How can an antibody hold a surface where oily groups sit right beside charges? This site on the DUF6968 domain-containing protein from Alphaproteobacteria mixes aromatic rings and leucines with lysines, arginines and acids. Covering the nonpolar parts risks stripping water from the charged ones, which then need new partners.

Target sequence: MGTLCVERDIYCRRAGAWAKGNISVYQPFQDLKFDEKGDTWRCDISIEWQDFSCRKNHYGSNGYQALELALRLVPSLIAATDDFHKRNLALYSGDVILDSASLREFFHARLIGDV

Starting antibody Fv: VH: EVQLQQSGPELVQPGASVKISCKTSGYTITDYPMHWVKQSHGKSLEWIGGIIPVIDKTSYKQSFKDKATLTVDKSSSTAYMELNSLTSEDSAVYYCATDPGEYWGQGTLVTVSA VL: DILLTQSPAILSVSPGERVSFSCRASQSVSYYLHWFQQRINGSPRLLIEYAYFLKSGIPSRFSGSGSGTDFTLTINSVESEDIADYYCQQDLKLPLTFGSGTKLEIK

A model of the two together, with the target as the first chain:
């Protein structure tokens, strides 16, 4: 993972106790792996709490697009987890439980099924 | 639940073409690049190429540049690989997989008969 | 092209034993090395990404280590369900390349 661009806390509950996790989005960069002409951009994402770890990325035709699409991918990655479905996630320790409504409000999510 | 469902087996004659489909569900097809991989019987895996659907960018292993064509139909959430001018050396199982290989199709057997 | 050499070709062990799979790259791939399991008649399954990050749903008996050119996949207590072929794969540079694989057999 490259240089950190932005990050925020996320909390996960285990056995009634909340612990701090992290969502990190890294500075977009030109990923020459796919592009002999050098106009393919990639933005990396890391999402972690206690025993969960997710590393993803998103591509774009420029750094702005790669970053924008990576940020929009974050809530989809959260919504796909068991901890989300079991209501074990929050924005603060025990406060603002993450569910479909709060993902739409605080992450501006467009979830599968919103169409 | 993410699924990659590939089209069924193909038995074809030398010189023919085949188009293998890989239909995606459980995620948005533009979220991840799609890779295609060849596995000859009893052999290791060989990368054919990949496509980044969001920017319609393709890359191929040099040996496959004149053999394979990768496309994506975003409206049907389906990726395709067309293999042309088939020879017996093209007989293999072909997989689609998401980058970085978290989800794989079930494989499509292509048999090129003499 | 980056060649990945896996050794040995076959590992034969008893249940409960600790095993290690070796993958050596012909040039540095940094941490861009991934491990896959393939059971007979199955598709590859991603176990470890970026040398040592265990994928969700993969048993904790699996771990990865290494960087640069030398990488190891370890199963700390082998179970019968682990019978499979194991492949390393690099995605630092195109073409993406896979190792020749190591077959795990359980006595």
């Amino acid at each position: 993972m490259g240089t950190l661009c932005v990050e925020r806390d996320i909390y996960c509950r285990r056995a009634g106790a909340w612990a701090k996790g992290n969502i990190s989005v890294y500075q977009p960069f030109q990923d020459l792996k796919f592009d002999e002409k050098g106009d393919t951009w990639r933005c990396d994402i890391s999402i972690e709490w206690q025993d969960f770890s997710c590393r993803k990325n998103h591509y774009g035709s420029n750094g702005y697009q790669a970053l924008e699409l990576a940020l929009r991918l974050v809530p989809s990655l959260i919504a796909a987890t068991d901890d989300f479905h079991k209501r074990n996630l929050a924005l603060y320790s025990g406060d603002v439980i993450l569910d479909s409504a709060s993902l739409r409000e605080f992450f501006h999510a467009r979830l599968i099924g919103d169409v | 639940e993410v699924q990659l469902q590939q089209s069924g087996p193909e038995l074809v004659q030398p010189g023919a073409s085949v188009k293998i489909s890989c239909k995606t569900s459980g995620y948005t097809i533009t979220d991840y690049p799609m890779h295609w991989v060849k596995q000859s019987h009893g052999k290791s895996l060989e990368w054919i190429g990949g496509i980044i659907p969001v920017i319609d960018k393709t890359s191929y292993k040099q040996s496959f540049k004149d053999k394979a064509t990768l496309t994506v139909d975003k409206s049907s959430s389906t990726a395709y690989m067309e293999l042309n001018s088939l020879t017996s050396e093209d007989s293999a199982v072909y997989y689609c997989a998401t980058d970085p290989g978290e989800y794989w199709g079930q494989g499509t057997l292509v048999t090129v008969s003499a | 092209d980056i060649l990945l050499t896996q050794s040995p070709a076959i590992l034969s062990v008893s249940p409960g034993e600790r095993v290690s799979f070796s993958c050596r790259a012909s040039q540095s791939v940094s941490y861009y090395l991934h491990w896959f399991q393939q059971r007979i008649n199955g598709s590859p399954r991603l176990l470890i990404e970026y040398a040592y990050f265990l994928k969700s749903g993969i048993p904790s008996r699996f771990s990865g280590s290494g960087s640069g050119t030398d990488f190891t996949l370890t199963i700390n207590s082998v179970e019968s369900e682990d019978i499979a072929d194991y492949y390393c794969q690099q995605d630092l540079k195109l073409p993406l390349t896979f190792g020749s694989g190591t077959k795990l057999e359980i006595k």

Every structure and effect on binding here is a computed estimate, presumably reasonable but never measured. Numbering runs sequentially along each chain. Antibody residues are labelled heavy or light, and all others belong to the target. Each mutant is compared with the baseline, the best design so far.

Q: Is predicted binding lost with heavy D99S + E102W?

A: Yes, predicted binding declines sharply. In CDR-H3, heavy Glu102 forms a salt bridge with Lys56, while heavy Asp99 grazes Lys33 and Phe34. The mutant cannot be placed reliably on the target. Removing two acids near lysines is a plausible cause, as is tryptophan's bulk.

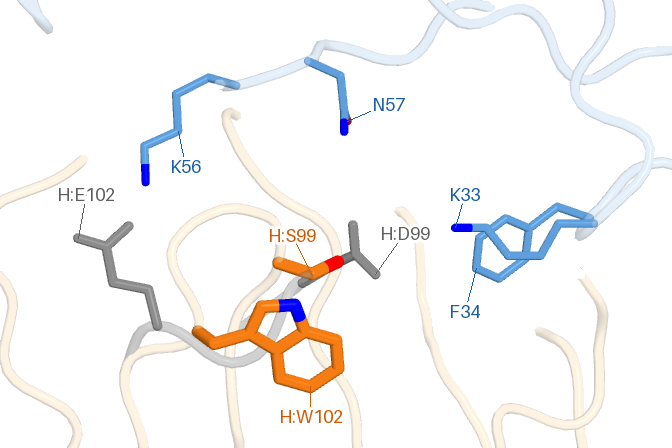
Heavy D99S + E102W near Lys33, Phe34 and Lys56, with old side chains gray, new ones orange and target residues blue. In every panel, a dashed line is a polar contact in that particular model; a bond that most other predictions lack is treated as absent in the text.

Q: How does heavy S59T + light L94F compare with the baseline in predicted affinity?

A: It outperforms the baseline, and both replacements are kept. Heavy Thr59 preserves serine's hydrogen bond to the Phe34 backbone and adds packing there. In CDR-L3, light Leu94 lies against Lys33 and Phe34, whereas phenylalanine meets Phe34 and Asp35 and forms a backbone-to-backbone hydrogen bond with Leu32. Either replacement may improve the fit around this loop.

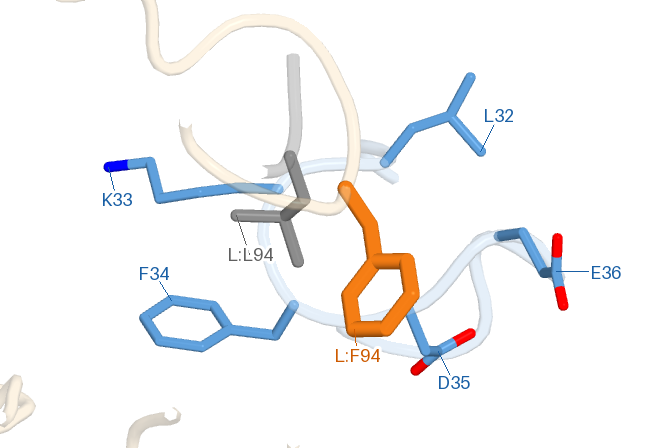
Light L94F beside the target loop from Leu32 to Glu36.

Q: Would heavy P33F + I55L be expected to disrupt binding?

A: Yes, modelled binding is badly disrupted. Heavy residue 33 still touches Phe34 and Tyr59, and heavy residue 55 still touches Gly60 and Ser61. However, heavy His35 loses Phe34, and heavy Lys57 trades its packing for a hydrogen bond to Thr40. The new shapes may unsettle their neighbors.

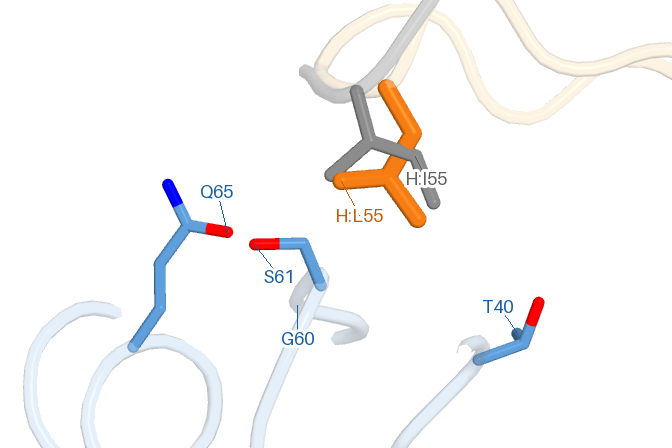
Heavy I55L near Thr40, Gly60 and Ser61.

Q: True or false: heavy P100F + light D91Q weakens predicted binding.

A: True, it becomes much weaker. Phenylalanine rests against Asn57, which heavy Pro100 only brushes, but light Gln91 has a backbone hydrogen bond to Lys33 in place of aspartate's salt bridge. Losing that charge partner may outweigh the added packing.

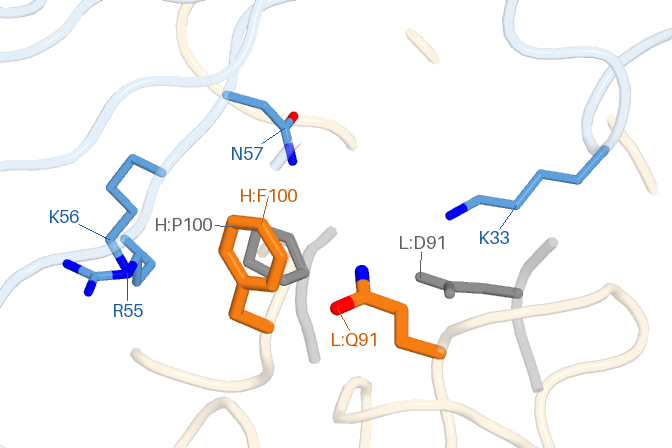
Heavy P100F + light D91Q with Lys33, Arg55, Lys56 and Asn57.

Q: Is modelled binding lost with heavy Y32F + light Y52I + light F53N?

A: Yes, it declines. Heavy Tyr32 leans on Lys56, but phenylalanine finds no stable contact here. In CDR-L2, light residue 53 exchanges packing on Arg55 for a hydrogen bond, while light residue 52 has no lasting contact either way. The three effects cannot be separated.

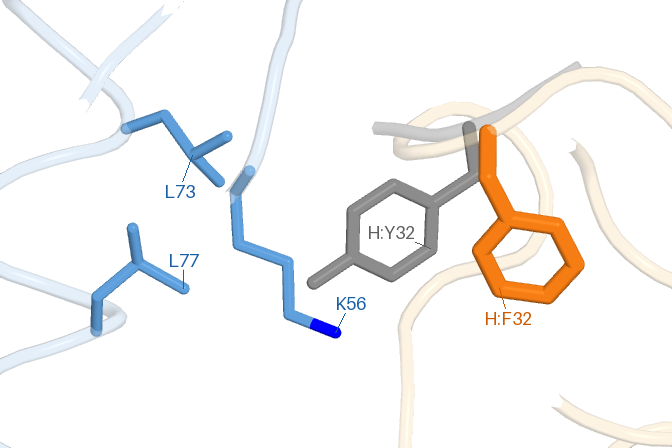
Heavy Y32F near Lys56, Leu73 and Leu77.

Q: I would like to know how heavy D99Y + light L92R compares with the baseline in expected affinity.

A: It falls far short. In this baseline, heavy Asp99 and light Asp91 both form salt bridges with Lys33. Tyrosine hydrogen-bonds to that lysine and touches Phe34 and Tyr59, but both bridges disappear, probably a poor exchange. Light residue 92 stays marginal, though arginine adds positive charge near Lys33.

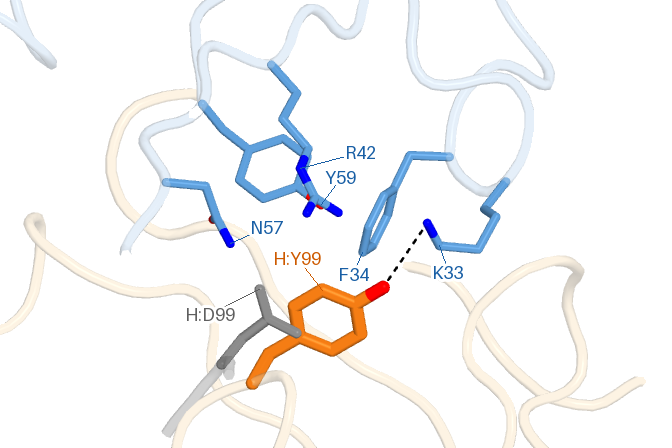
Heavy D99Y among Lys33, Phe34 and Tyr59.

Q: Would heavy E102F + light F53L disrupt predicted binding?

A: Yes, severely. The replacements remove the acid paired with Lys56 and the ring lying against Arg55. No dependable pose emerges, so the new contacts are unknown, but phenylalanine cannot supply glutamate's salt bridge.

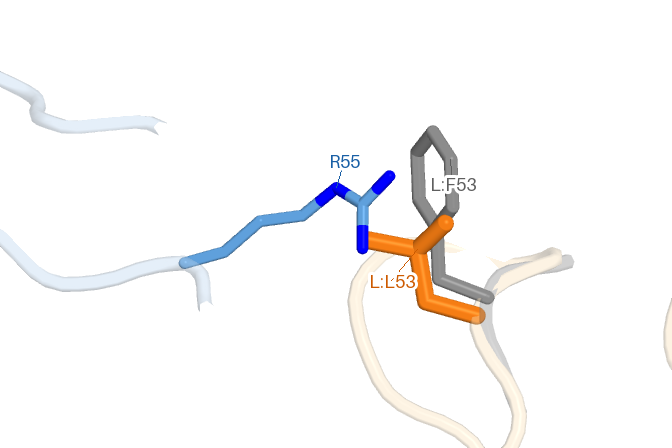
Light F53L beside Arg55, laid onto the baseline's pose.

Q: True or false: heavy T59K + light Y31F makes a weaker binder in the prediction.

A: True, much weaker. Both positions lose a hydroxyl and a hydrogen bond to the target backbone, heavy Thr59 at Phe34 and light Tyr31 at Met1. Lysine still touches Phe34, but heavy Pro33 and heavy His35 no longer do, suggesting a disturbed fit around that ring.

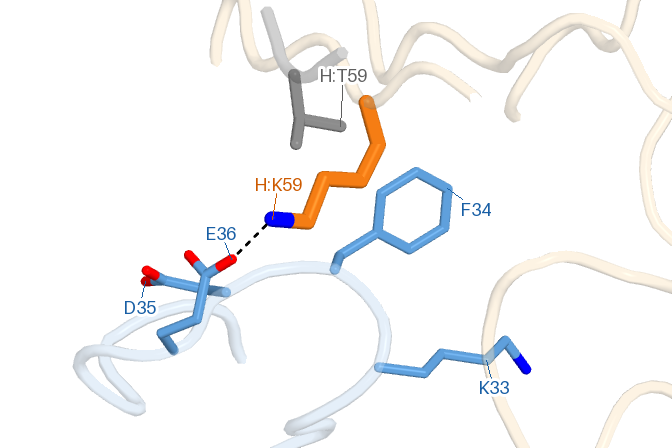
Heavy T59K near Lys33, Phe34, Asp35 and Glu36.

Q: Is predicted binding lost with light Y31R + L92K?

A: No, it improves, and this mutant becomes the baseline. Light Arg31 gives up tyrosine's hydrogen bond to Met1 without finding a steady partner. Light Lys92, like the leucine before it, only skims Leu32 and Lys33. These contacts do not explain the gain.

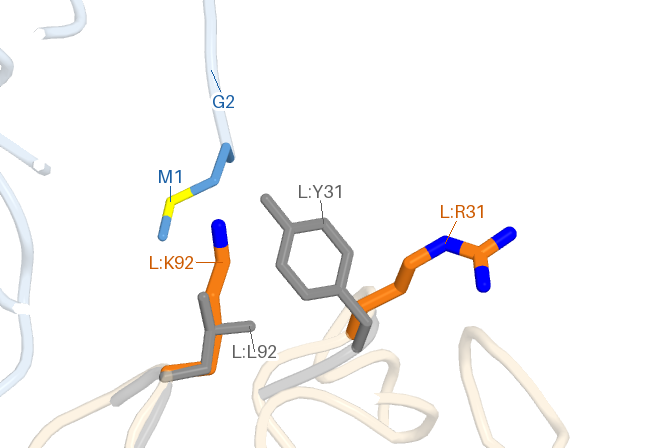
Light Y31R + L92K with Met1 and Gly2.

Q: How does heavy P100K + light F53N measure up to the baseline in computed affinity?

A: It falls well short. Heavy Lys100 hydrogen-bonds to the Arg55 backbone, where proline has no stable contact. Yet light Asn53 hardly reaches Arg55, heavy Tyr32 leaves Lys56, and heavy His35 leaves Phe34. The lost packing may cost more than the new bond returns.

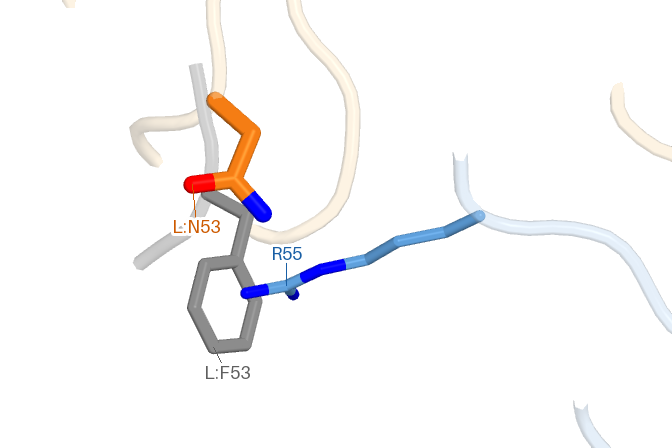
Light F53N beside Arg55.

Q: Would heavy Y32F + T59S + P100K disrupt modelled binding?

A: No, it enhances modelled binding, and all three replacements carry forward. Heavy Phe32 retains Lys56 and adds nonpolar Leu73. Heavy Ser59 keeps threonine's contacts with Phe34. Heavy Lys100 again bonds to the backbone of Arg55, which also gains a salt bridge with light Glu49 and packing from light Tyr50. Two of these replacements appear in earlier losing mutants, so context seems to matter.

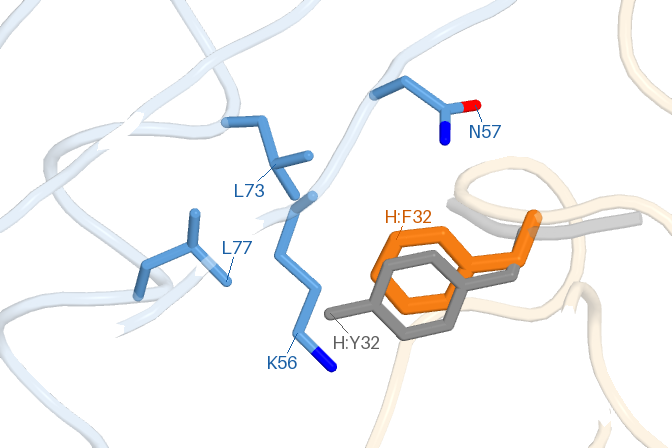
Heavy Y32F with Lys56, Asn57, Leu73 and Leu77.

Q: True or false: heavy V54N + D99Y weakens expected binding.

A: True, by a wide margin. Heavy residue 54 swaps packing on His58 for a hydrogen bond to the Tyr59 backbone. Heavy Tyr99 engages Asn57, and aspartate's salt bridge to Lys33 is gone. Again, new hydrogen bonds apparently fail to make up for a charge pair.

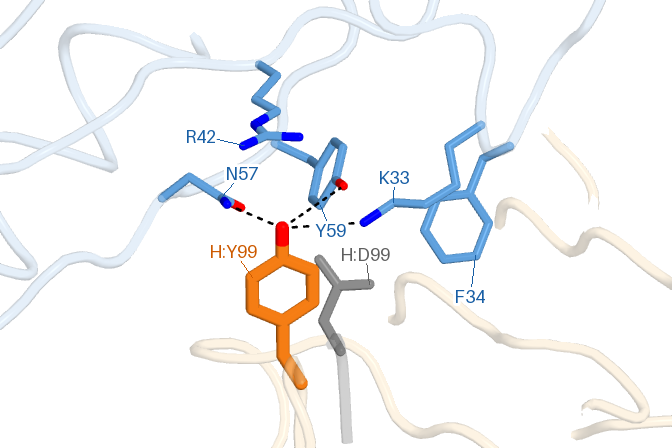
Heavy D99Y near Lys33, Phe34 and Asn57.

Q: Is computed binding lost with light Y52I + F53N?

A: No, it is roughly preserved, and the baseline stays. Light residue 52 still lacks a steady contact, while light Asn53 keeps the packing on Arg55 and adds a hydrogen bond. The ring therefore seems dispensable in this setting.

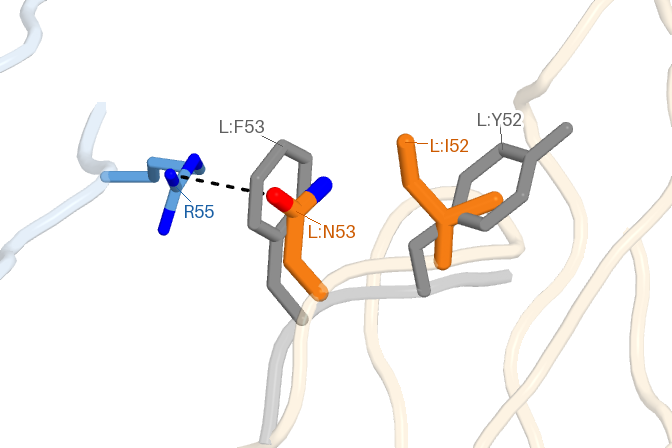
Light Y52I + F53N near Arg55.

Q: Could you tell me how light F53Q + F94R compares with the baseline in predicted affinity?

A: It falls far below it. Light Gln53 touches and hydrogen-bonds to Arg55, though the light Glu49 salt bridge is lost. Light Arg94 lies against Lys33 and Phe34 but lacks phenylalanine's backbone bond to Leu32 and its contacts with Asp35 and Glu36. A looser hold on this loop is a likely contributor.

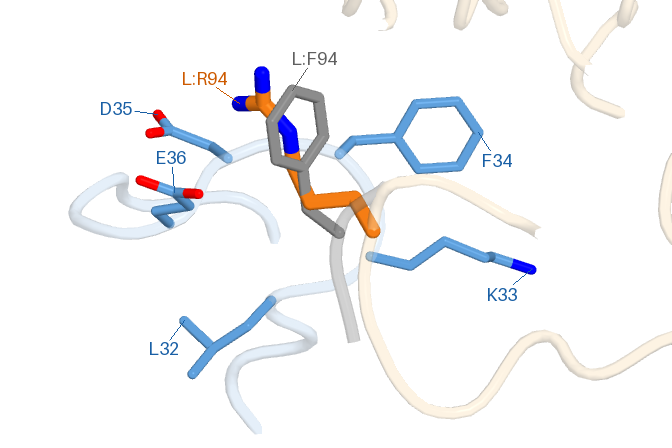
Light F94R beside Leu32 through Glu36.

Q: Would heavy T58I + heavy K100M + light R31Y disrupt predicted binding?

A: Yes, greatly. Heavy Met100 loses lysine's hydrogen bond to the Arg55 backbone and merely brushes Lys33 and Asn57. Light Tyr31 recovers its bond to Met1, and heavy residue 58 has no steady contact before or after. Losing lysine's amine may matter, but this mutant also reverses part of an earlier gain.

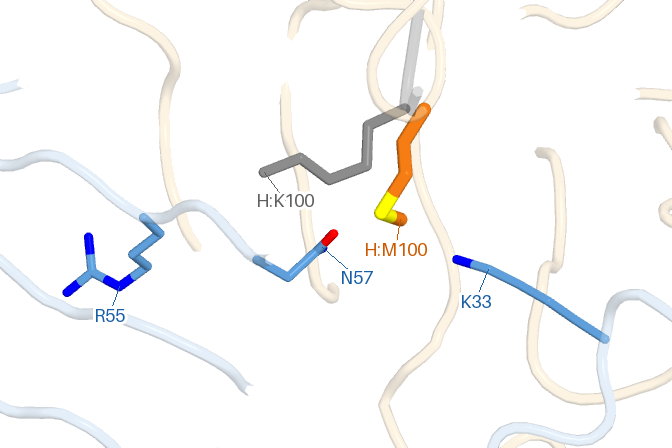
Heavy K100M with Lys33, Arg55 and Asn57.

Q: True or false: heavy D99G + light Y50F + light F94A weakens modelled binding.

A: True, it becomes far weaker. Heavy Gly99 forfeits the Lys33 salt bridge. Light Phe50 loses tyrosine's hydrogen bond to Arg42 and most of its packing. Light Ala94 touches only Lys33, where the ring spans much of the loop. Any of these losses could contribute.

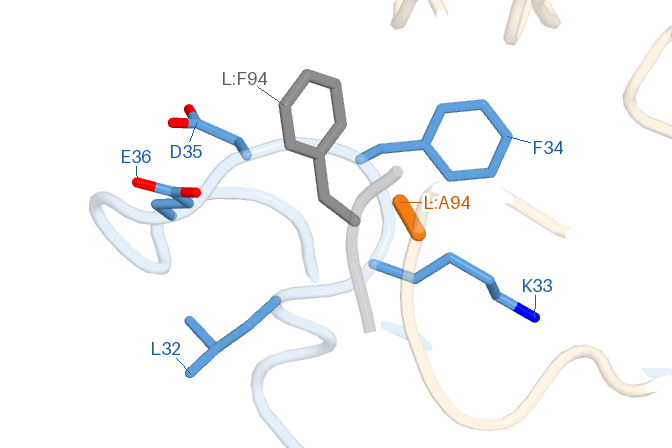
Light F94A beside Leu32 through Glu36.

Q: Is expected binding lost with heavy D99N + E102T?

A: Yes, it declines steeply, and no reliable pose is found. Both new side chains are polar but neutral, so neither can form the old salt bridges to Lys33 and Lys56. This suggests that polarity alone is insufficient at one or both positions.

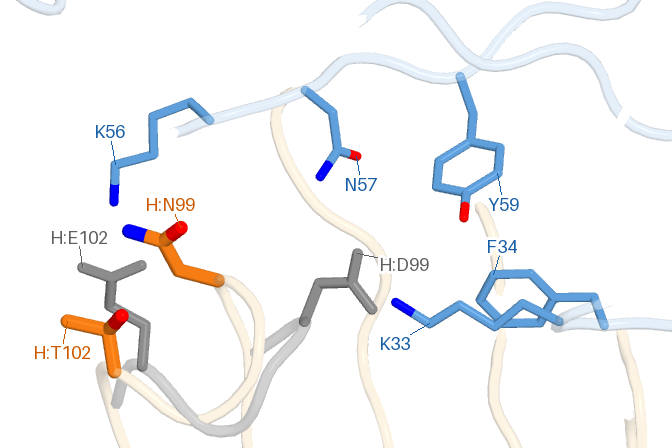
Heavy D99N + E102T near Lys33 and Lys56, laid onto the baseline's pose.

The best design carries heavy Y32F + P100K and light Y31R + L92K + L94F, with heavy residue 59 back at serine. It is predicted to bind far better than the start, through a confidently modelled interface.

Final sequence: VH: EVQLQQSGPELVQPGASVKISCKTSGYTITDFPMHWVKQSHGKSLEWIGGIIPVIDKTSYKQSFKDKATLTVDKSSSTAYMELNSLTSEDSAVYYCATDKGEYWGQGTLVTVSA VL: DILLTQSPAILSVSPGERVSFSCRASQSVSRYLHWFQQRINGSPRLLIEYAYFLKSGIPSRFSGSGSGTDFTLTINSVESEDIADYYCQQDKKFPLTFGSGTKLEIK

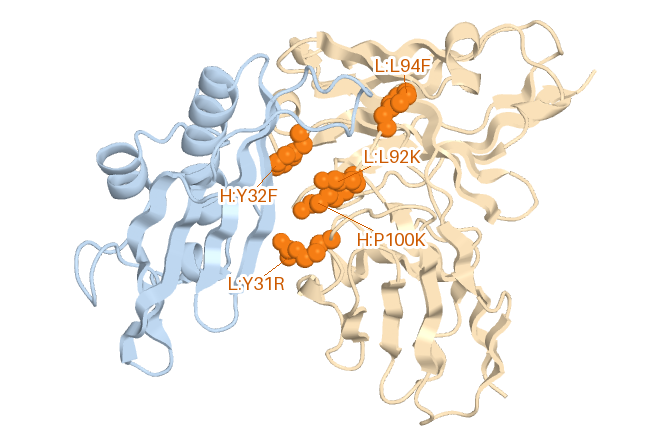
The final complex, with the target pale blue, the binder pale orange and side chains that differ from the start as orange spheres.

The predictions favor acids facing the target's lysines: heavy Asp99 and light Asp91 at Lys33, and heavy Glu102 at Lys56. Every mutant that removes one fares far worse, although none tests a single replacement.

Around Phe34 and Tyr59, they favor compact packing from heavy Pro33, His35 and Ile52, a small hydroxyl side chain at heavy 59, and an aromatic ring at light 94. Along Arg55 and Lys56, they favor heavy Lys100 together with heavy Phe32, supported by light Glu49 and Tyr50, while light 53 can accept phenylalanine or asparagine. They argue against neutralizing the three acids, crowding Phe34, or assuming that an extra hydrogen bond repays lost packing or a lost salt bridge.